The target was a carrier domain-containing protein from Streptomyces.

Target sequence: MTGPRADAELSAVLDVIRGLLPGPVSPWGPERADDPLADLGFDSLRTVRLLVEVETALDVELPQDRVTADTFRTARTLAEAVHETRRAHG

Starting minibinder sequence: SLEEYIRAANKFARELSEIIKGFRPGAQEELEEAMDEVFELLAKNEVDEVADVLEEFFSNFGDLPPEKRQAMLKARFDFLRELFRIEKAQ

Predicted complex (target, then binder):
Amino acid sequence: MTGPRADAELSAVLDVIRGLLPGPVSPWGPERADDPLADLGFDSLRTVRLLVEVETALDVELPQDRVTADTFRTARTLAEAVHETRRAHG
Amino acid sequence: SLEEYIRAANKFARELSEIIKGFRPGAQEELEEAMDEVFELLAKNEVDEVADVLEEFFSNFGDLPPEKRQAMLKARFDFLRELFRIEKAQ
Repeated sequence: MTGPRADAELSAVLDVIRGLLPGPVSPWGPERADDPLADLGFDSLRTVRLLVEVETALDVELPQDRVTADTFRTARTLAEAVHETRRAHG
Repeated sequence: SLEEYIRAANKFARELSEIIKGFRPGAQEELEEAMDEVFELLAKNEVDEVADVLEEFFSNFGDLPPEKRQAMLKARFDFLRELFRIEKAQ
């Protein structure tokens, strides 16, 4: 059962990504969770801004050992890393 | 604050200077010119434009050894992360 807690992090990440897209992507919704961020046009600048915006929105700081290419592959992988970080500290 | 921006930029400049040390003639001057532009933009709180300056500068260093390229990319990521945090906190 996908609980609101797991969906909350992913939903927040998807909302941030939407605001940072270089161009419109339609339809936008949870089905985009597994789209590679590179295919959505995310360069290094957008990726760093994505991290900072998500950290602010969710009141978390992703540790350096989680700042990896795998973490930033998709919205879901970022949401999972953030969720695990929040669980470990909270 | 501008003080926080300058502190972050000076740390970044020192890190990059070490990474590119001895790589080719003129590399330190190119870094100095790029960082002068970065300081001007930070005085105007134009953080996204800093990323553009750095992207252009980095395009001239694609032939560094892989370990040095990785160190440069990590330094840029950490710098932009800090800049966006400072911007967000204001």

All structures and binding effects described here were predicted by computation, and none was measured.

The first variant combined R76M, L80M and E87W, all in the binder's helix 4, and came out about level with the starting design in the prediction. Arg76 had only grazed the target's Ser44, whereas Met76 rested on the target's Leu45. Met80 kept the leucine's contact with target Val48 and also reached Leu45. Trp87 lay against the target's Arg49, where Glu87 had made a salt bridge. Elsewhere, the binder's Asp52, Leu54 and Glu55 picked up the target's Arg46, Leu45 and Ser44, respectively, while binder Phe84 lost Leu45. The gains and losses may have cancelled, and the starting design remained the baseline.

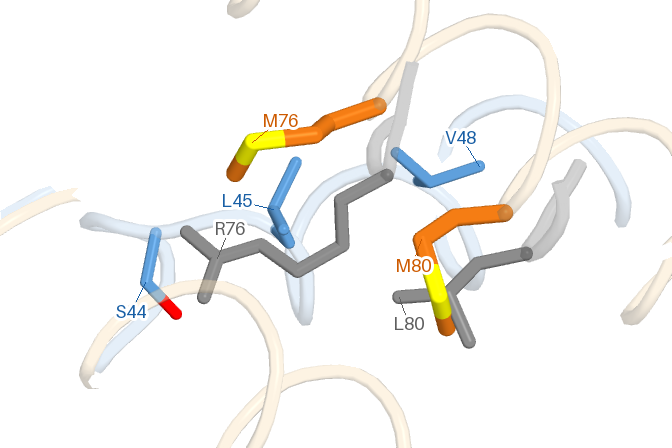
The binder's L80M and R76M substitutions are shown with target Ser44, Leu45 and Val48, with old side chains in gray, new ones in orange and target residues in blue. Here and below, any dashes link polar atoms that lie close in one sampled model; the description keeps to bonds found in a majority of the models.

D48E, in helix 3, was computed to be roughly neutral. Asp48 had formed a salt bridge with the target's Arg49. Glutamate, which carries the same charge on a chain one methylene longer, kept that bridge and also touched target Leu45. The added contact brought no evident benefit here, so the baseline stood.

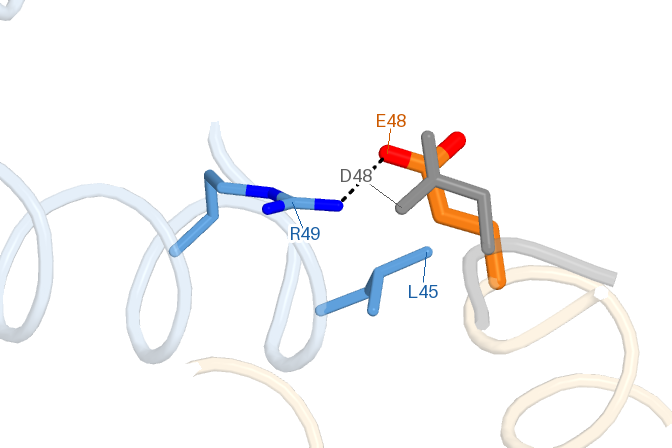
The binder's D48E substitution is shown beside target Leu45 and Arg49.

F84L, in helix 4, was predicted to diminish binding. The ring of Phe84 had covered Leu45, Val48, Arg49 and Val52, a largely nonpolar strip along one face of a target helix. Leucine kept most of that strip but fell short of Val52. The reduced coverage may have been the cost in this setting, and phenylalanine stayed.

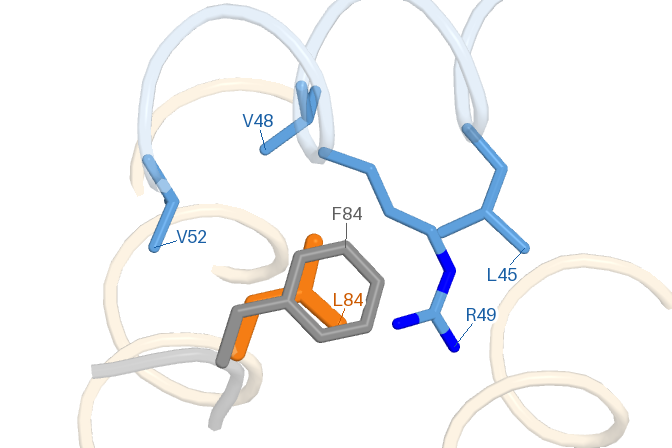
F84L is shown against the target's Leu45, Val48, Arg49 and Val52.

With R85E, a charge reversal in helix 4, the design came out far behind in the prediction. Arg85 had leaned on the target's Val52 and Glu61 and formed salt bridges with its Glu55 and Glu61. The variant could not be placed reliably on the target, so its contacts were unknown. A glutamate facing these acidic residues would probably turn attraction into repulsion. The substitution was dropped.

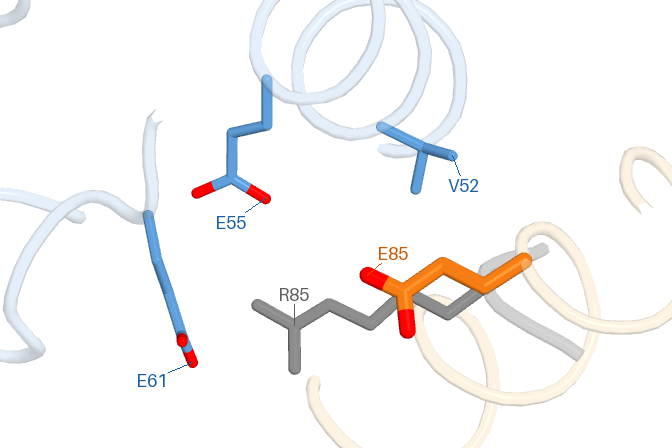
R85E is shown with the target's Val52, Glu55 and Glu61.

The next variant joined D48N in helix 3 with K74Y and L80I in helix 4, and predicted binding hardly changed. Asn48 replaced the salt bridge to the target's Arg49 with a hydrogen bond and touched target Leu45. Tyr74 settled against target Gln64, which the lysine had scarcely reached, and Ile80 met target Val48 as leucine had. The set was tolerated, although small opposing effects could have been hidden within it, and the baseline did not change.

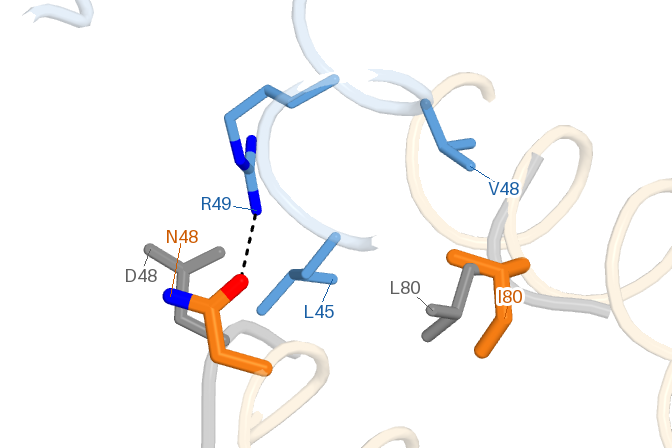
D48N and L80I are shown near the target's Leu45, Val48 and Arg49.

D78L, in helix 4, was predicted to boost binding. Asp78 had made only glancing contact with the target's Gln64. Leu78 packed against that residue, and the binder's Lys74, a helical turn away, gained a hydrogen bond to its backbone. Glutamine has a polar tip, but its methylene groups offer a surface that leucine can cover without the cost of stripping water from a charge, which may explain the gain. This variant became the baseline.

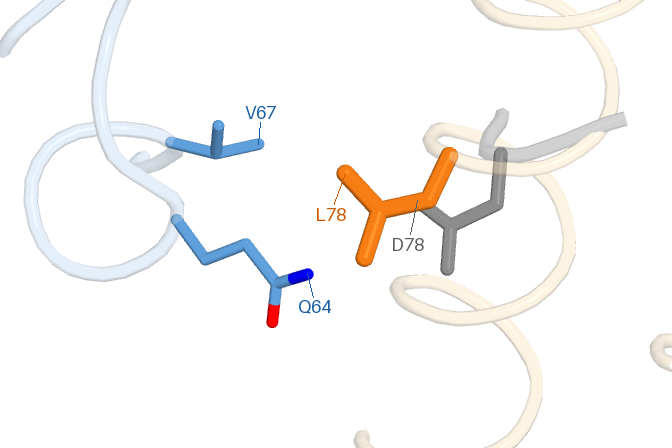
D78L is shown beside the target's Gln64 and Val67.

Together, R81M, F84Y and E87R in helix 4 were computed to be strongly unfavorable. In the baseline, Arg81 lay across the target's Leu51 and Val52, paired with its Glu55 and donated a hydrogen bond to its Leu62 backbone. Binder Phe84 covered the nonpolar strip, and binder Glu87 paired with target Arg49. No dependable arrangement emerged for the variant. Methionine could not supply arginine's polar bonds, tyrosine added a hydroxyl near nonpolar surface, and Arg87 could have repelled Arg49. The blame could not be divided among them, and none was kept.

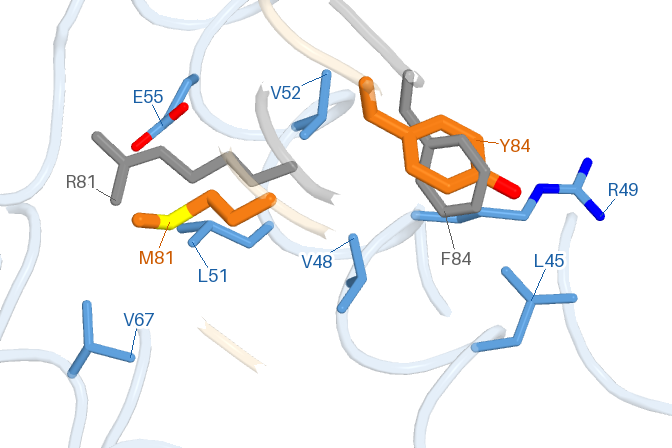
R81M and F84Y are shown with the target's Leu45, Val48, Arg49, Leu51, Val52, Glu55 and Val67.

The variant carrying F77Y, also in helix 4, came out far behind the baseline in the prediction. Phe77 had occupied a hydrophobic pocket formed by the target's Val48, Leu51, Val67 and Phe72. With tyrosine, the binder's position on the target became uncertain. One possible reading was that the added hydroxyl, which needs both room and a hydrogen-bond partner, fitted poorly while the rest of the interface stayed as it was. The baseline kept Phe77.

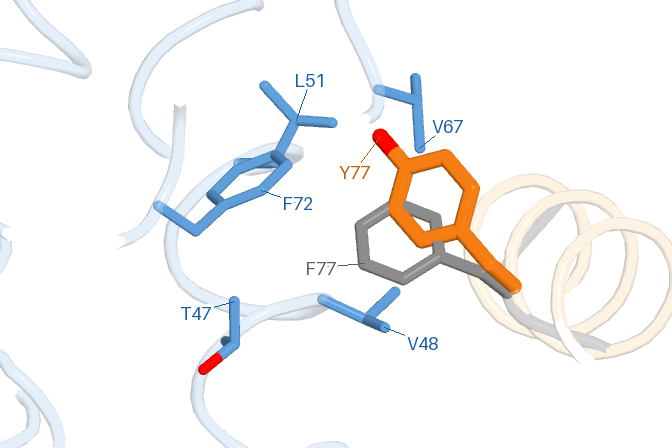
The F77Y variant is laid onto the earlier design's pose, among the target's Thr47, Val48, Leu51, Val67 and Phe72.

D48E was tried again, now alongside Leu78, and was computed to be favorable. In this baseline Asp48 both touched the target's Leu45 and paired with its Arg49. Glu48 kept only the salt bridge, while binder Phe77 gained a contact with target Thr47. The longer side chain may have let the binder settle a little differently, but the contacts did not clearly explain why a previously neutral substitution now helped. The new baseline carried both D78L and D48E.

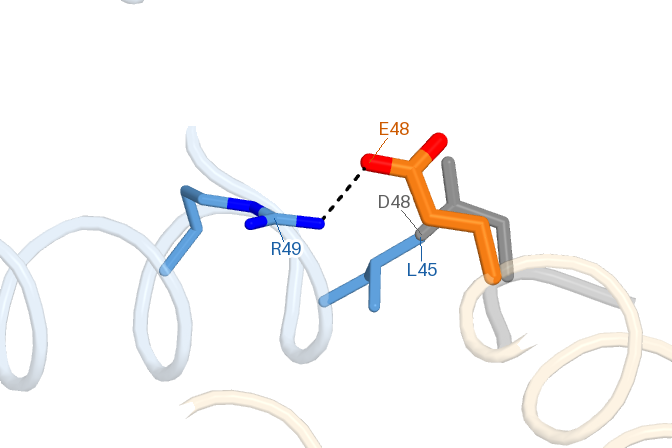
D48E is shown with the target's Leu45 and Arg49.

On this baseline, F84L came out about even in the prediction. Leucine again held the target's Leu45, Val48 and Arg49 and gave up Val52. In addition, binder Phe77 lost target Thr47 and binder Arg81 lost target Leu51. These losses gave no clue to why the result was milder than before, but they suggested that reaching Val52 was not essential in every setting. The substitution was not adopted.

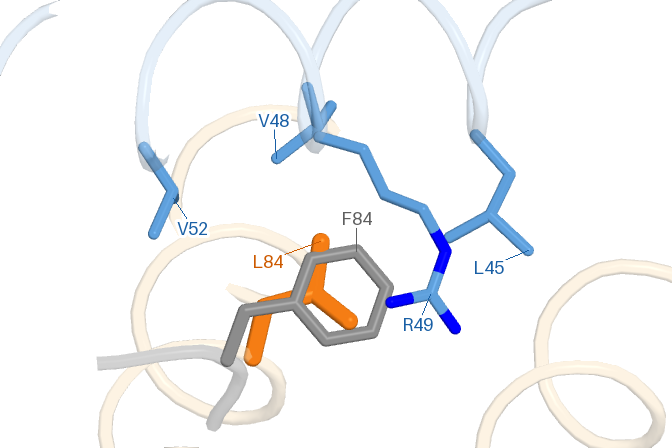
F84L is shown facing the target's Leu45, Val48, Arg49 and Val52.

R76E, in helix 4, was predicted to leave binding much as it was. Arg76 had only brushed the target's Ser44, and Glu76 made no lasting contact with the target. Unlike the charge reversal at binder position 85, this one broke no salt bridge across the interface, which probably explained the tolerance. The baseline was retained.

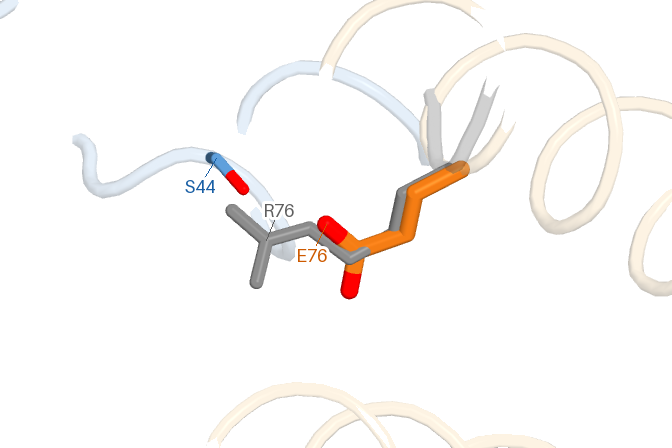
R76E is shown near the target's Ser44.

Combining E3R in helix 1 with K74R and F84L in helix 4 was predicted to diminish binding sharply. Binder position 3 had no persistent target contact before or after, and Arg74 preserved the lysine's hydrogen bond to the backbone of target Gln64. Leu84 this time reached the same target residues as phenylalanine, including Val52. The only contact lost was between binder Arg81 and target Leu51. So small a change did not account for so large a drop, and the variant was set aside.

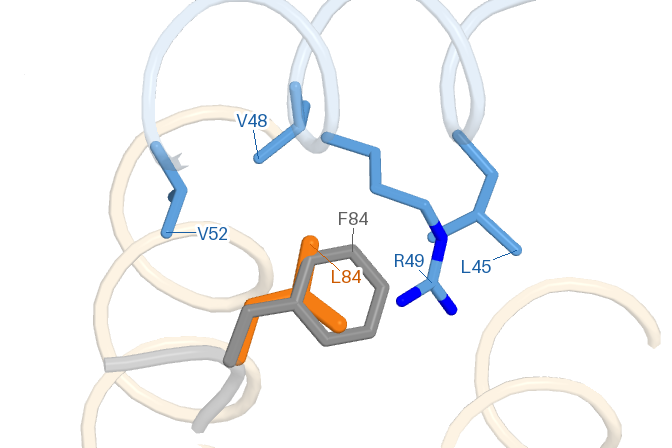
The F84L substitution of this variant is shown with the target's Leu45, Val48, Arg49 and Val52.

F77Y, repeated with Glu48 in place, was computed to be highly unfavorable. The pocket around Phe77 now included the target's Thr47 as well as Val48, Leu51, Val67 and Phe72. The tyrosine variant again gave no trustworthy model of the complex. Lengthening the acid at binder position 48 had apparently not helped to accommodate the hydroxyl, and the baseline held.

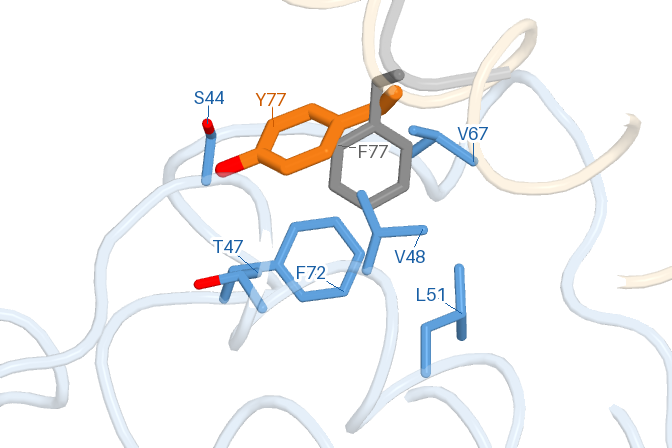
F77Y is shown among the target's Ser44, Thr47, Val48, Leu51, Val67 and Phe72.

At the same position, F77V came out behind in the prediction. Valine still touched the target's Val48, Val67 and Phe72, but no longer Thr47 or Leu51. Binder Arg81 also lost Leu51, binder Phe84 lost target Val52, and binder Lys74 traded its hydrogen bond to target Gln64 for simple packing. A new hydrogen bond from binder Glu55 to target Ser44 and a contact between binder Leu73 and target Ala69 did not compensate. Valine seemed suitably nonpolar but too short to fill the pocket, and it was not kept.

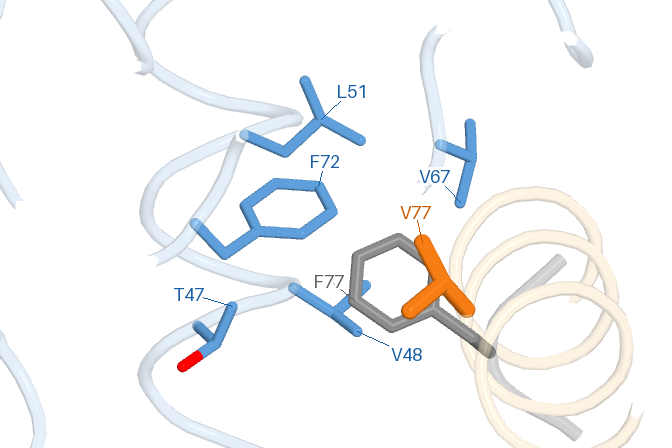
F77V is shown with the target's Thr47, Val48, Leu51, Val67 and Phe72.

A variant with E48L, F84Y and E87R was predicted to diminish binding greatly. Glu48 and Glu87 had each formed a salt bridge with the target's Arg49, one from helix 3 and the other from helix 4. Leu48 instead rested on target Leu45, and Arg87 found no stable partner on the target. Tyr84 retained the target's Arg49 and Val52 but left Leu45 and Val48. Removing the acids around Arg49 while adding a positive charge was a plausible cause, though the tyrosine's share could not be separated. The baseline stayed.

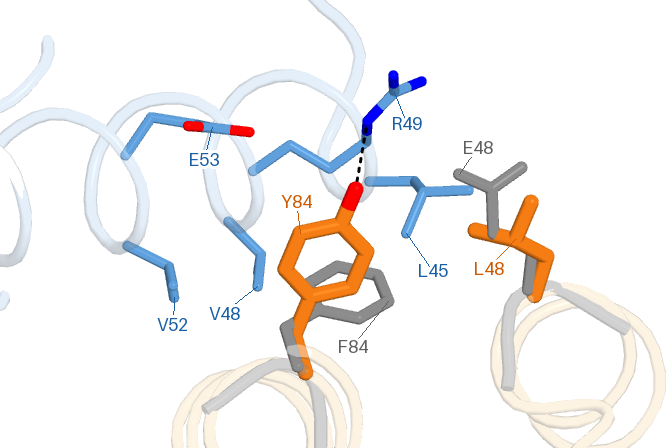
F84Y and E48L are shown with the target's Leu45, Val48, Arg49, Val52 and Glu53.

E48L was next combined with F77L and L80F, and the result came out far behind in the prediction. Before the change, Glu48 had paired with target Arg49, Phe77 had filled the hydrophobic pocket and Leu80 had touched target Val48. The variant's placement was too uncertain for contacts to be read. A lost charge pair, a smaller side chain in the pocket and a bulkier one beside Val48 could each have contributed. None was carried forward.

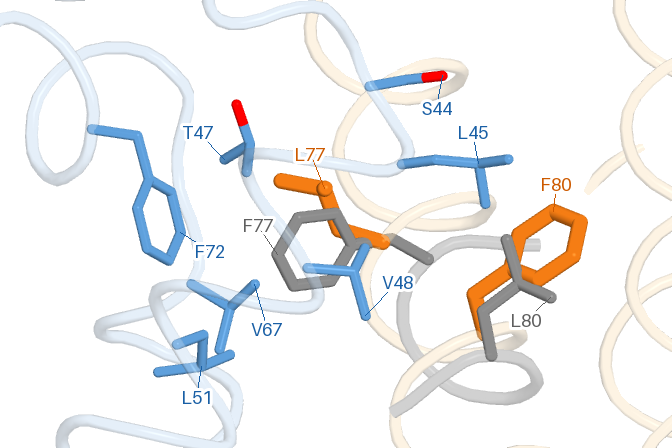
F77L and L80F are shown with the target's Ser44, Leu45, Thr47, Val48, Leu51, Val67 and Phe72.

The helix 4 substitutions F77Q, F84W and E87Q were together computed to be very unfavorable. They altered the binder's hold on the pocket, the nonpolar strip and target Arg49 all at once, and no credible bound arrangement resulted. Glutamine at position 77 would bring a polar amide into hydrophobic surroundings, tryptophan would need more room than phenylalanine, and glutamine at position 87 could not form a salt bridge. Any of these might have mattered, and the baseline was unchanged.

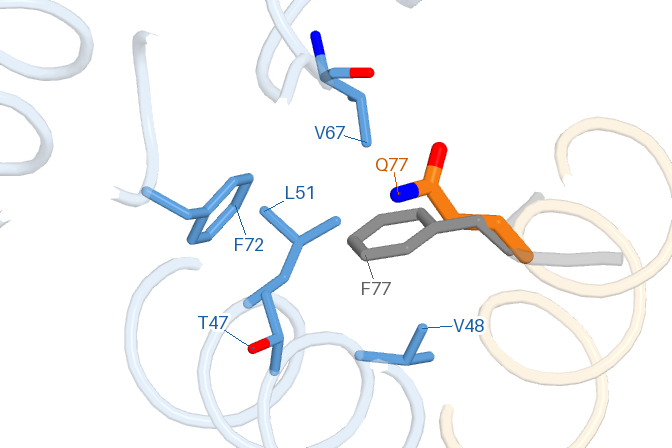
F77Q is shown among the target's Thr47, Val48, Leu51, Val67 and Phe72.

A51G in helix 3, together with F77Y and F84L in helix 4, was predicted to boost binding greatly. Ala51 had pressed on the target's Leu45, which Gly51 only skimmed. Tyr77 kept the target's Val48, Val67 and Phe72, left Thr47 and Leu51, and reached Thr68 in a target loop. Leu84 covered the target's Leu45, Val48 and Arg49 without Val52. Binder Glu55 gained a hydrogen bond to the backbone of target Ser44, although it and binder Asp52 came close to the like-charged target Asp43, and binder Arg81 lost target Leu51.

F77Y alone had been strongly unfavorable in the predictions, and F84L alone unfavorable or neutral. Smaller residues at binder positions 51 and 84 may have allowed the helices to sit differently, giving tyrosine a workable fit. Because A51G was never tried alone, the credit belonged to the combination, which became the baseline.

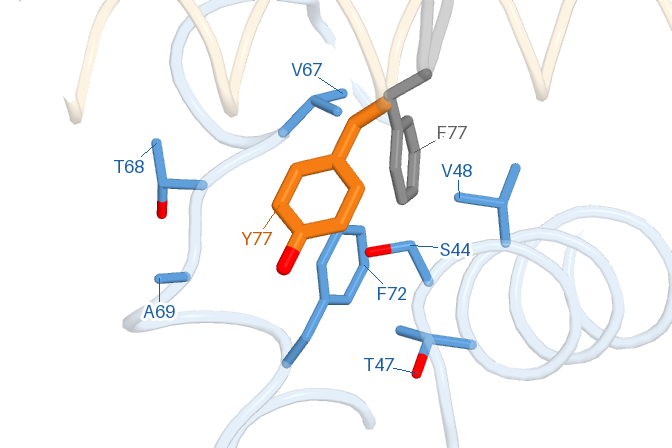
F77Y is shown with the target's Ser44, Thr47, Val48, Val67, Thr68, Ala69 and Phe72.

R81Y, in helix 4, came out far behind this baseline in the prediction. Arg81 had made a salt bridge with the target's Glu55 and a hydrogen bond to its Leu62 backbone. Tyr81 lay against the target's Val48, Leu51, Val52 and Glu55 and hydrogen-bonded to that glutamate, but the charge pair and the backbone bond were gone. Binder Arg85 also lost its hold on target Glu61, and binder Tyr77 exchanged target Thr68 for Ser44. Broader packing apparently could not replace the polar network, so Arg81 stayed.

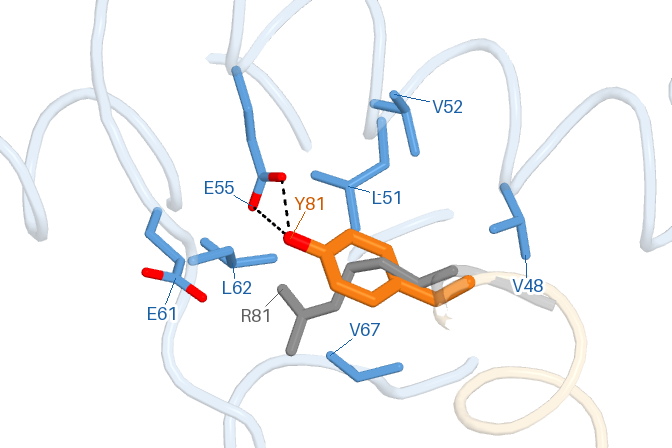
R81Y is shown with the target's Val48, Leu51, Val52, Glu55, Glu61, Leu62 and Val67.

The best design overall carried D48E, A51G, F77Y, D78L and F84L. It came out far ahead of the starting design in the prediction, and its interface was modelled with confidence.

Final sequence: SLEEYIRAANKFARELSEIIKGFRPGAQEELEEAMDEVFELLAKNEVEEVGDVLEEFFSNFGDLPPEKRQAMLKARYLFLRELLRIEKAQ

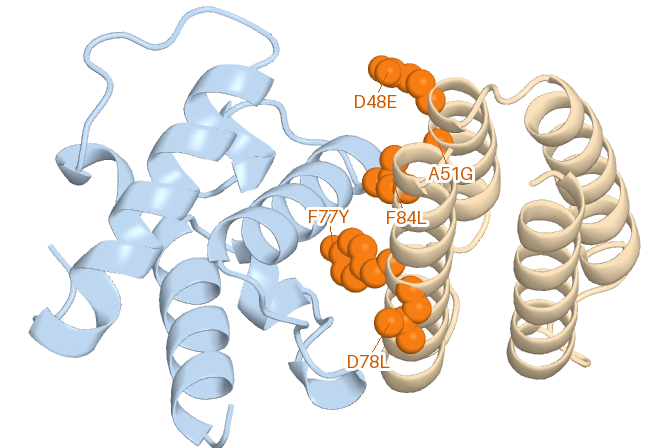
The whole final complex is shown with the target in pale blue, the binder in pale orange and the side chains that differ from the start as orange spheres.

Taken together, the predictions favored a binder whose helix 4 laid nonpolar side chains on the target and flanked them with complementary charges. Binder position 77 did best with an aromatic ring against the target's Val48, Val67 and Phe72: phenylalanine, or tyrosine when accompanied by Gly51 and Leu84. Leucine suited binder position 78, beside the target's Gln64 and Val67. Binder positions 80 and 84 supplied nonpolar cover for the target's Leu45 and Val48, with the choice between phenylalanine and leucine at 84 depending on the other substitutions.

Among the charged positions, the predictions favored arginines at binder positions 81 and 85, facing the target's Glu55, Glu61 and Leu62 backbone. They also favored glutamates at binder positions 48 and 87, near target Arg49, although in the final model Glu87 held the salt bridge while Glu48 rested on target Leu45. Binder position 76 was permissive. The changes to avoid were an acid at position 85, loss of the arginine at 81, a small side chain at 77 or a tyrosine introduced there alone, and combinations that removed the acids around Arg49. Extra contacts did not by themselves improve predicted binding, and a substitution's computed effect could change with the residues around it.